The target was the methylated-DNA-(protein)-cysteine S-methyltransferase of Candidatus Koribacter versatilis.

Target sequence: MRYATHVPKTDKNLFKEFLAQIRRIPRGKVATYGDVAYAAGYPGYARQVAWALHGGGGSVPWQRVVGSEGKILLTGEHGFEQRMRLQGEGVSFIGLRVDMKTHHFSFFGKKKPAKKKSAAKKR

Starting minibinder: NEEDEKKFKELLKLLKKFVEFFSQPSDDDMTEEDHEKSESLYMKMKKLKRELKENAKELKEEFPEEFDEDLFEYFLEFLEQ

Modelled complex:
């Protein structure tokens, strides 16, 4: 007997959407894993953002994704590289954390579009 | 062979833990503990996949009922990037 998992089978766009949101983070700014997940339409999927970066991170500004309150979660050489890249972008640190007051990017900096854009042509 | 069967069963066990860990949303943002657990699991599965690579297809056919083919193919595709 096969038990279906709760992972949707619809498509593999999940990771592509995470990577697309990460590309939107400007130089000199950062966002958390949870911010990226929420912006992609998958609230609560921060851990899956981290997995997307394992596979496809080389093509996006992965260094701009940090843990909660600006913490660098990567360890060893990758953690040092992330800090160095962020510092090269002008990102400042308070101790071991990014200064989030200054550098936190909001994917929804203005009021979100409230109206449906594809106002149904249907009559 | 018996060595490959052991590794394949361990891979299936790790895949089940992966699904349990990643199938449900979490209220919290990513923590250091989450990262360490995720990294450990990822590296173990990646290693086993590499050790099994030529025989995985045959073993997959021997244990079809314990195997979510869609999830497994999704994960393997991800690992090979």
């Amino acid at each position: 007997m096969r038990y279906a998992t709760h992972v949707p089978k619809t498509d593999k766009n999940l990771f592509k959407e995470f990577l697309a949101q990460i590309r939107r983070i400007p130089r000199g700014k950062v966002a958390t894993y949870g911010d990226v997940a929420y912006a992609a339409g998958y609230p609560g999927y921060a851990r899956q953002v981290a997995w997307a970066l394992h596979g496809g991170g080389g093509s996006v500004p992965w260094q701009r994704v940090v843990g909660s309150e600006g913490k660098i979660l990567l360890t060893g050489e990758h953690g040092f590289e992330q800090r160095m890249r962020l510092q090269g972008e002008g990102v400042s640190f308070i101790g071991l954390r990014v200064d989030m007051k200054t550098h936190h990017f909001s994917f929804f900096g203005k009021k979100k579009p409230a109206k449906k854009k594809s106002a149904a042509k249907k009559r | 062979n018996e060595e490959d069967e052991k590794k394949f069963k361990e891979l299936l066990k790790l895949l089940k833990k992966f699904v349990e860990f990643f199938s449900q949303p979490s209220d919290d943002d990513m923590t250091e503990e989450d990262h360490e657990k995720s990294e450990s699991l990822y590296m173990k599965m990646k290693k086993l996949k590499r050790e099994l690579k030529e025989n995985a297809k045959e073993l997959k056919e021997e244990f079809p009922e314990e195997f979510d083919e869609d999830l497994f193919e999704y994960f393997l595709e991800f690992l090979e990037q």

None of these binders was made or assayed, and all structures and binding effects are predictions.

The first trial, D70Y, left predicted binding about the same and was not kept. The aspartate in binder helix 3 had rested against target K9, which the tyrosine only grazed, and binder E32 lost contact with target K71. Neither lysine contact appeared essential.

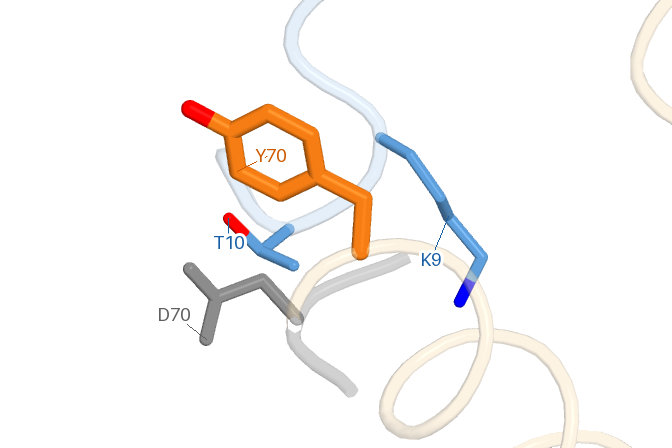
D70Y beside target K9 and T10, with the old side chain gray, the new one orange and target residues blue. Throughout, dashed lines are the polar contacts of just the one model drawn; the text counts only contacts that most of the models share.

F22L+P25L+Y42I+L71S gave a poorer predicted binder. Originally, binder F22 had met target R47, Q48 and W51, P25 had met target G44 and Y45, and Y42 and L71 had touched target H54 and V7, respectively. The variant could not be placed reliably, and no single edit could be blamed.

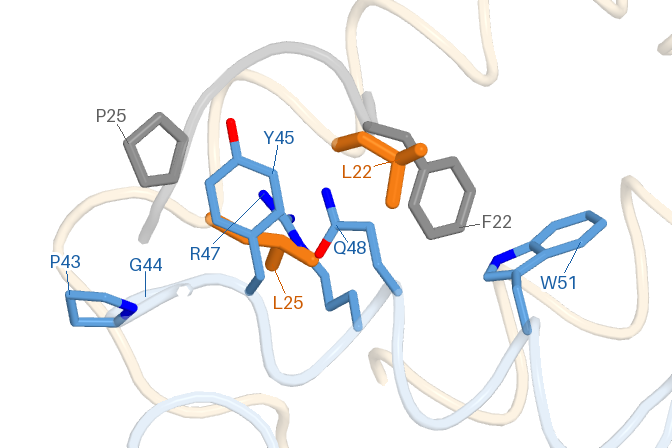
F22L and P25L laid onto the earlier pose, with target P43, G44, Y45, R47, Q48 and W51.

F78M made little difference to the modelled interaction and was dropped. In helix 3, methionine retained the phenylalanine's contact with target W51 but not H54, suggesting that a flexible hydrophobic chain could stand in for the ring.

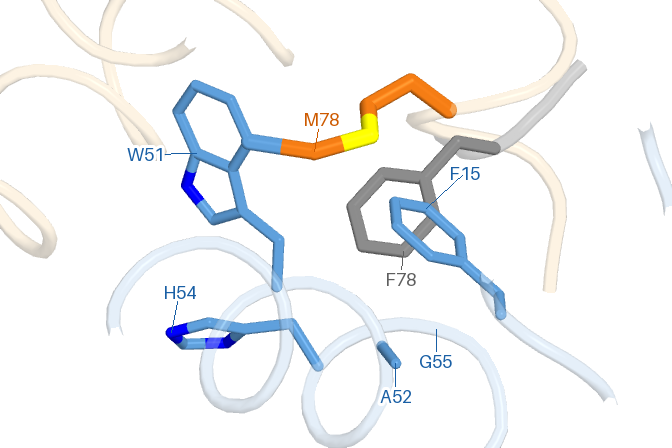
F78M with target F15, W51, A52, H54 and G55.

The calculation was also indifferent to E77Q, so the starting design stood. The glutamate in helix 3 had no stable partner, whereas glutamine reached target F15, without evident benefit.

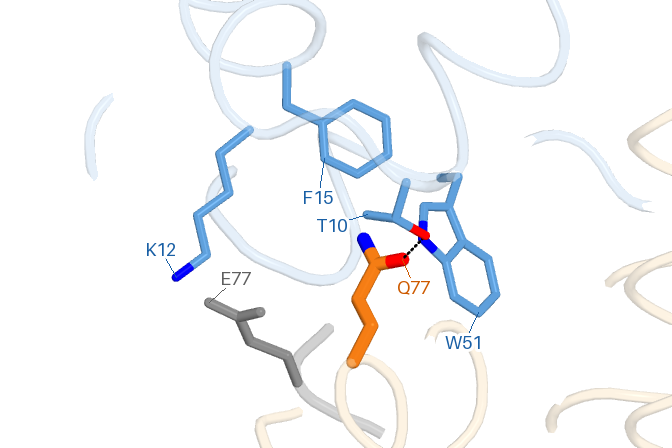
E77Q with target T10, K12, F15 and W51.

K57D was predicted to strengthen binding and gave the best design so far. Neither residue at this helix 2 position made a lasting target contact, but the binder shifted, bringing its F21 onto target W51 and its M30 from target A50 to A46. The charge reversal may have acted indirectly; the local contacts did not explain the gain.

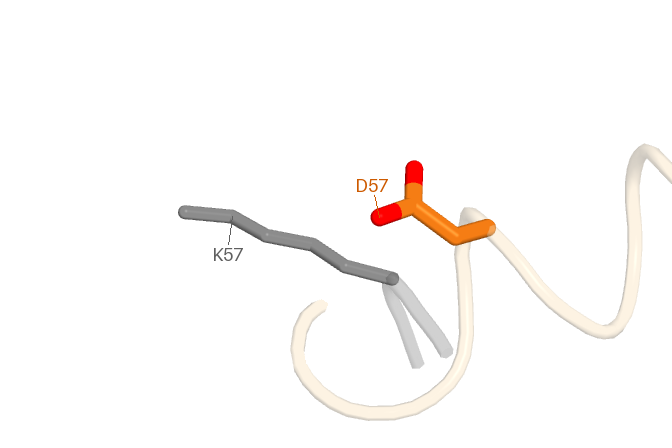
K57D, with the old binder laid onto the new pose and no target residue close enough to draw.

With F22V, the modelled interaction became weaker. F22, in helix 1, had lain against target Q48 and W51, whereas valine reached only W51, and binder F21 lost its own contact with that tryptophan. The short, branched side chain probably covered too little of this surface.

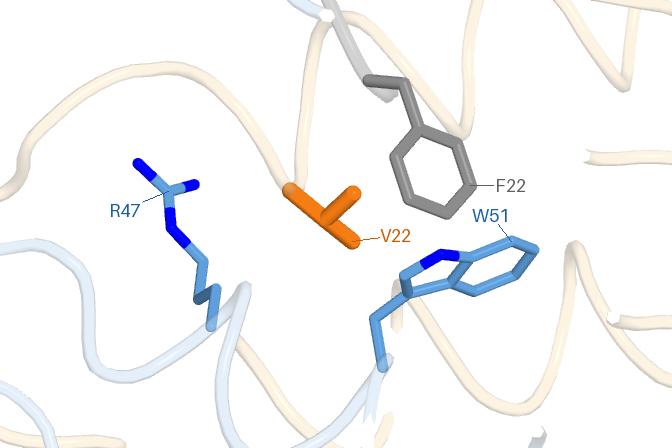
F22V near target R47 and W51, with the old binder laid onto the new pose.

D29T was strongly disfavored by the calculation. The loop aspartate had hydrogen-bonded to target T32 and the backbone of G34, despite the like charge of target D35 nearby. Threonine merely brushed target S68, and the backbone bond between binder M30 and that serine disappeared. The carboxylate, a good hydrogen-bond acceptor, seemed to position the loop.

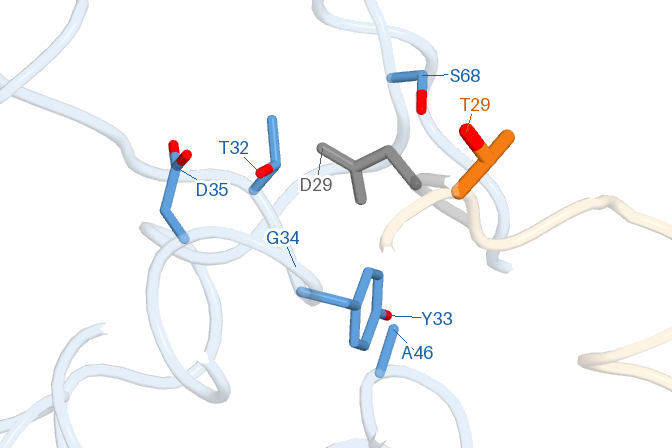
D29T with target T32, Y33, G34, D35, A46 and S68.

M30Q made the design far less likely to bind, by the model. This loop methionine had nestled among target Y33, A46, R47 and L73, and the variant had no dependable placement. Glutamine is similar in length, so its polar amide was probably ill suited to this largely nonpolar patch.

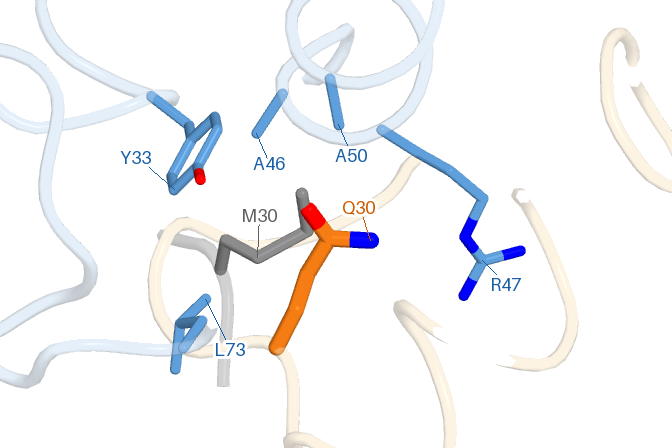
M30Q with target Y33, A46, R47, A50 and L73.

K53R produced a better predicted binder and was carried forward with K57D. Neither lysine nor arginine at this helix 2 site engaged the target steadily, leaving the cause uncertain. In the shifted pose, binder F22 and Q24 gained contacts with target R47 and binder M30 regained target A50, while binder P25 left target G44 and Y45.

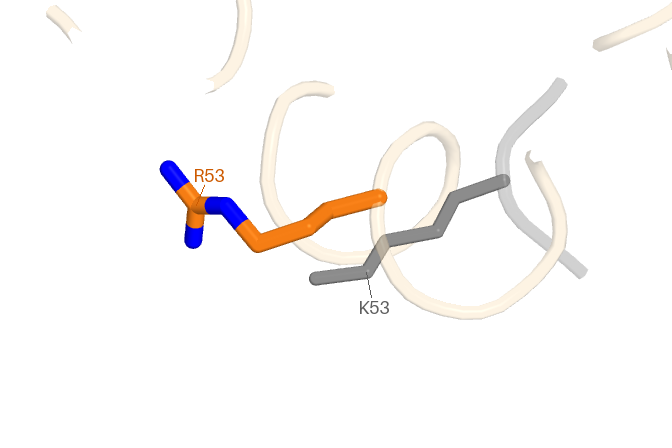
K53R, with no target residue near enough to be shown.

F22L was predicted to weaken binding greatly. The phenylalanine had spanned target R47, Q48 and W51, but with leucine no reliable binding geometry emerged. As with valine, hydrophobicity alone seemed insufficient, perhaps because a branched chain could not lie along all three residues.

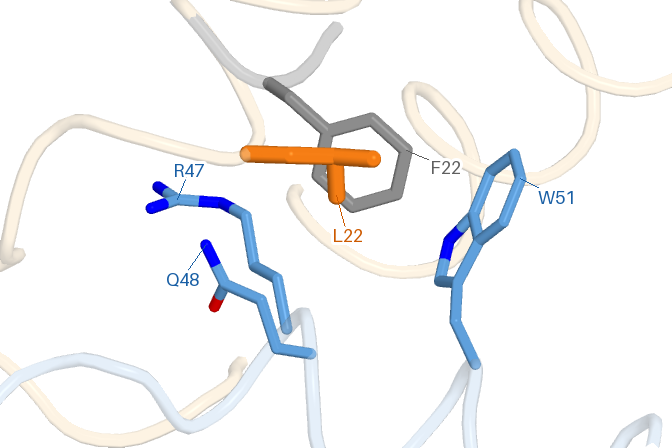
F22L with target R47, Q48 and W51.

F22L+D29F+D70Q+E80T was a far poorer predicted binder than the best design so far. Binder L22 lost target R47, F29 could not reproduce the hydrogen bonds to target T32 and G34, and Q70 gave up a salt bridge that D70 had by then formed with target K12. Position 80 had no regular partner either way. Earlier single edits made positions 22 and 29 plausible causes, though this trial could not separate them.

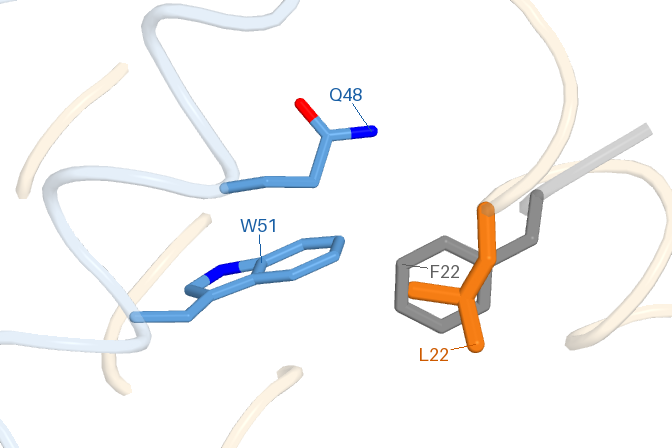
F22L near target Q48 and W51, with the old binder laid onto the new pose.

H35M was disfavored by the calculation. The methionine in helix 2 kept the histidine's contacts with target L73 and L74 and added Y33. However, the binder moved, losing hydrogen bonds from its Q24 to target R47 and from its Y74 to the backbone of target Q48. Those losses may have outweighed the extra packing.

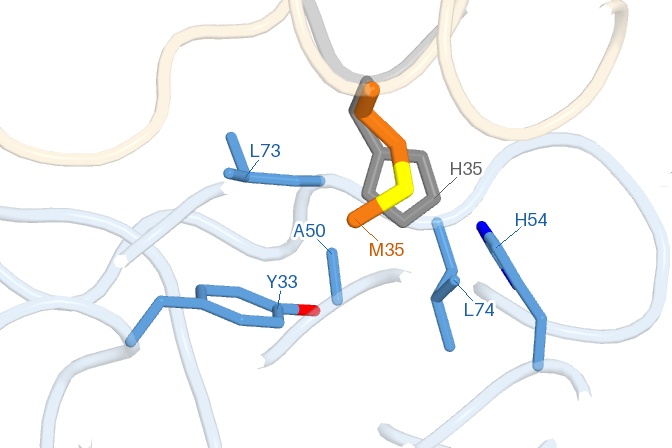
H35M with target Y33, A50, H54, L73 and L74.

The modelled interaction became much weaker with F21L+D28G+T31I+Q81N. Binder position 21 lost target R47, position 28 lost a glancing contact with target A46, and position 81 left target F15 to skim G55, while position 31 stayed marginal. The bond from binder Q24 to target R47 also broke. Poorer coverage of R47 and F15 may have contributed, but no edit was tested alone.

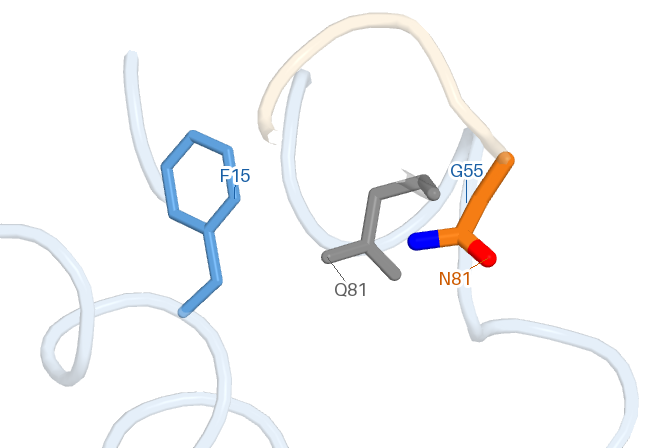
Q81N with target F15 and G55.

By the model, S26D+S38F+D70L+Y74V was much less likely to bind. Y74, in helix 3, had contacted target L14, F15, Q48 and W51, whereas valine scarcely reached W51. Binder F38 traded a hydrogen bond to target H54 for packing against A50, W51 and H54, L70 lost the salt bridge to target K12, and D26 found no stable partner. Removing the broad tyrosine ring was a plausible, unproven cause.

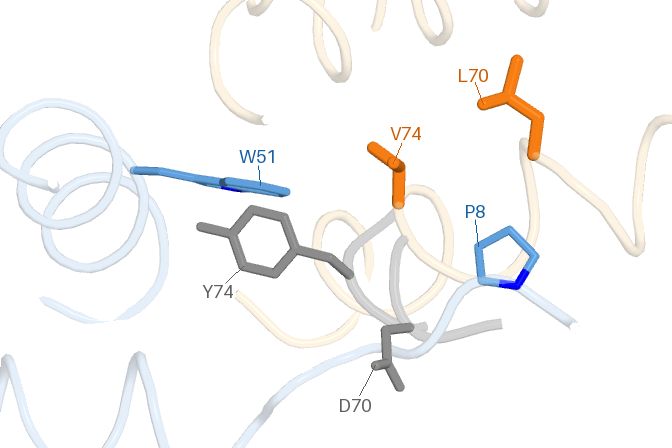
Y74V and D70L near target P8 and W51, with the old binder laid onto the new pose.

Q24K was predicted to weaken binding sharply. The loop glutamine had lain against target R47 and hydrogen-bonded to it, while lysine only grazed target Q48. Repulsion between lysine and arginine may have driven the accompanying shift, which took binder Y74 off target Q48 and W51.

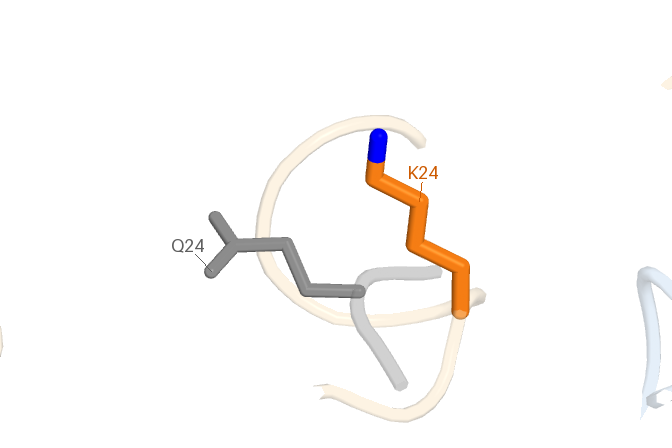
Q24K, with the old binder laid onto the new pose and no target residue within drawing distance.

F22M+S26D+H35M+E39A was favored by the calculation, and all four edits were kept. Unlike valine or leucine, the unbranched M22 preserved contact with target R47, Q48 and W51 together. Binder D26 hydrogen-bonded to the backbone of target G44, which serine had only brushed, and binder M35 spread across target Y33, A50, L73 and L74. A39, in helix 2, replaced packing against target H54 with a backbone hydrogen bond. No edit could be credited individually, and since H35M alone had been disfavored, its effect probably depended on the other edits or was offset by them.

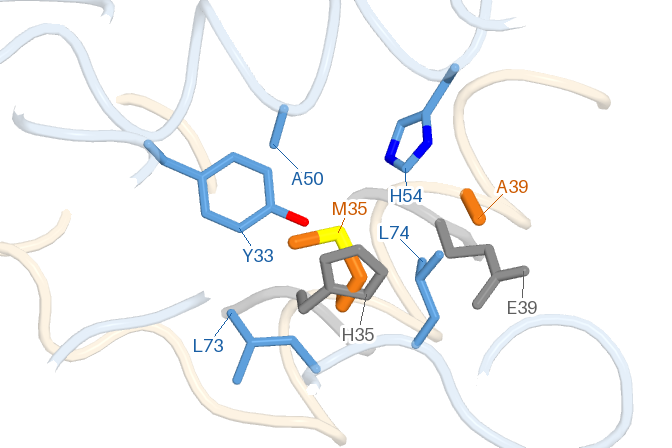
H35M and E39A with target Y33, A50, H54, L73 and L74.

The best design overall carried F22M+S26D+H35M+E39A+K53R+K57D. It was a far better predicted binder than the start, and its interface was modelled with confidence.

Final sequence: NEEDEKKFKELLKLLKKFVEFMSQPDDDDMTEEDMEKSASLYMKMKKLKRELRENADELKEEFPEEFDEDLFEYFLEFLEQ

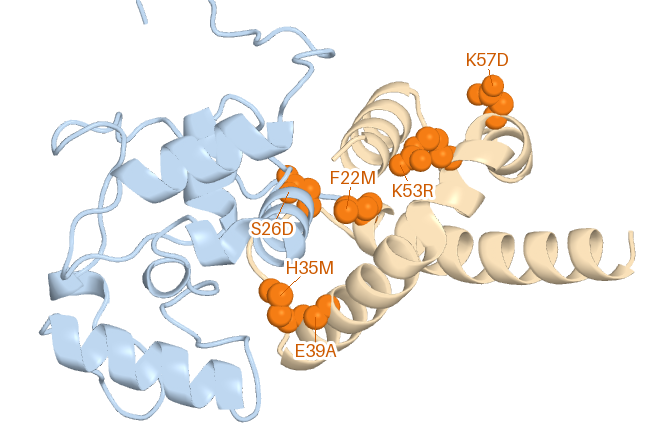
The final complex, with the target pale blue, the binder pale orange and side chains that differ from the start as orange spheres.

Overall, the predictions favored a binder that surrounded target W51 with large hydrophobic side chains, supplied by binder F18, M22, L41, Y42, M45, Y74 and F78. Position 22 accommodated phenylalanine or, in combination, methionine, and the aromatic Y74 also reached target L14 and F15. A second patch, around target Y33 and A50, suited a nonpolar methionine at binder position 30, joined by one at 35 only alongside other edits. Polar contacts completed the interface: binder Q24 and D34 engaged target R47, while binder D26, E36 and S38 hydrogen-bonded to target G44, T75 and H54, respectively. Aspartate was preferred at binder position 29, although its hydrogen bonds were not evident in the final pose, and binder R53 and D57 were favored without stable contacts. The predictions argued against branched aliphatic residues at 22, a positive charge at 24, loss of the carboxylate at 29, a polar amide at 30 and, less certainly, a small side chain at 74.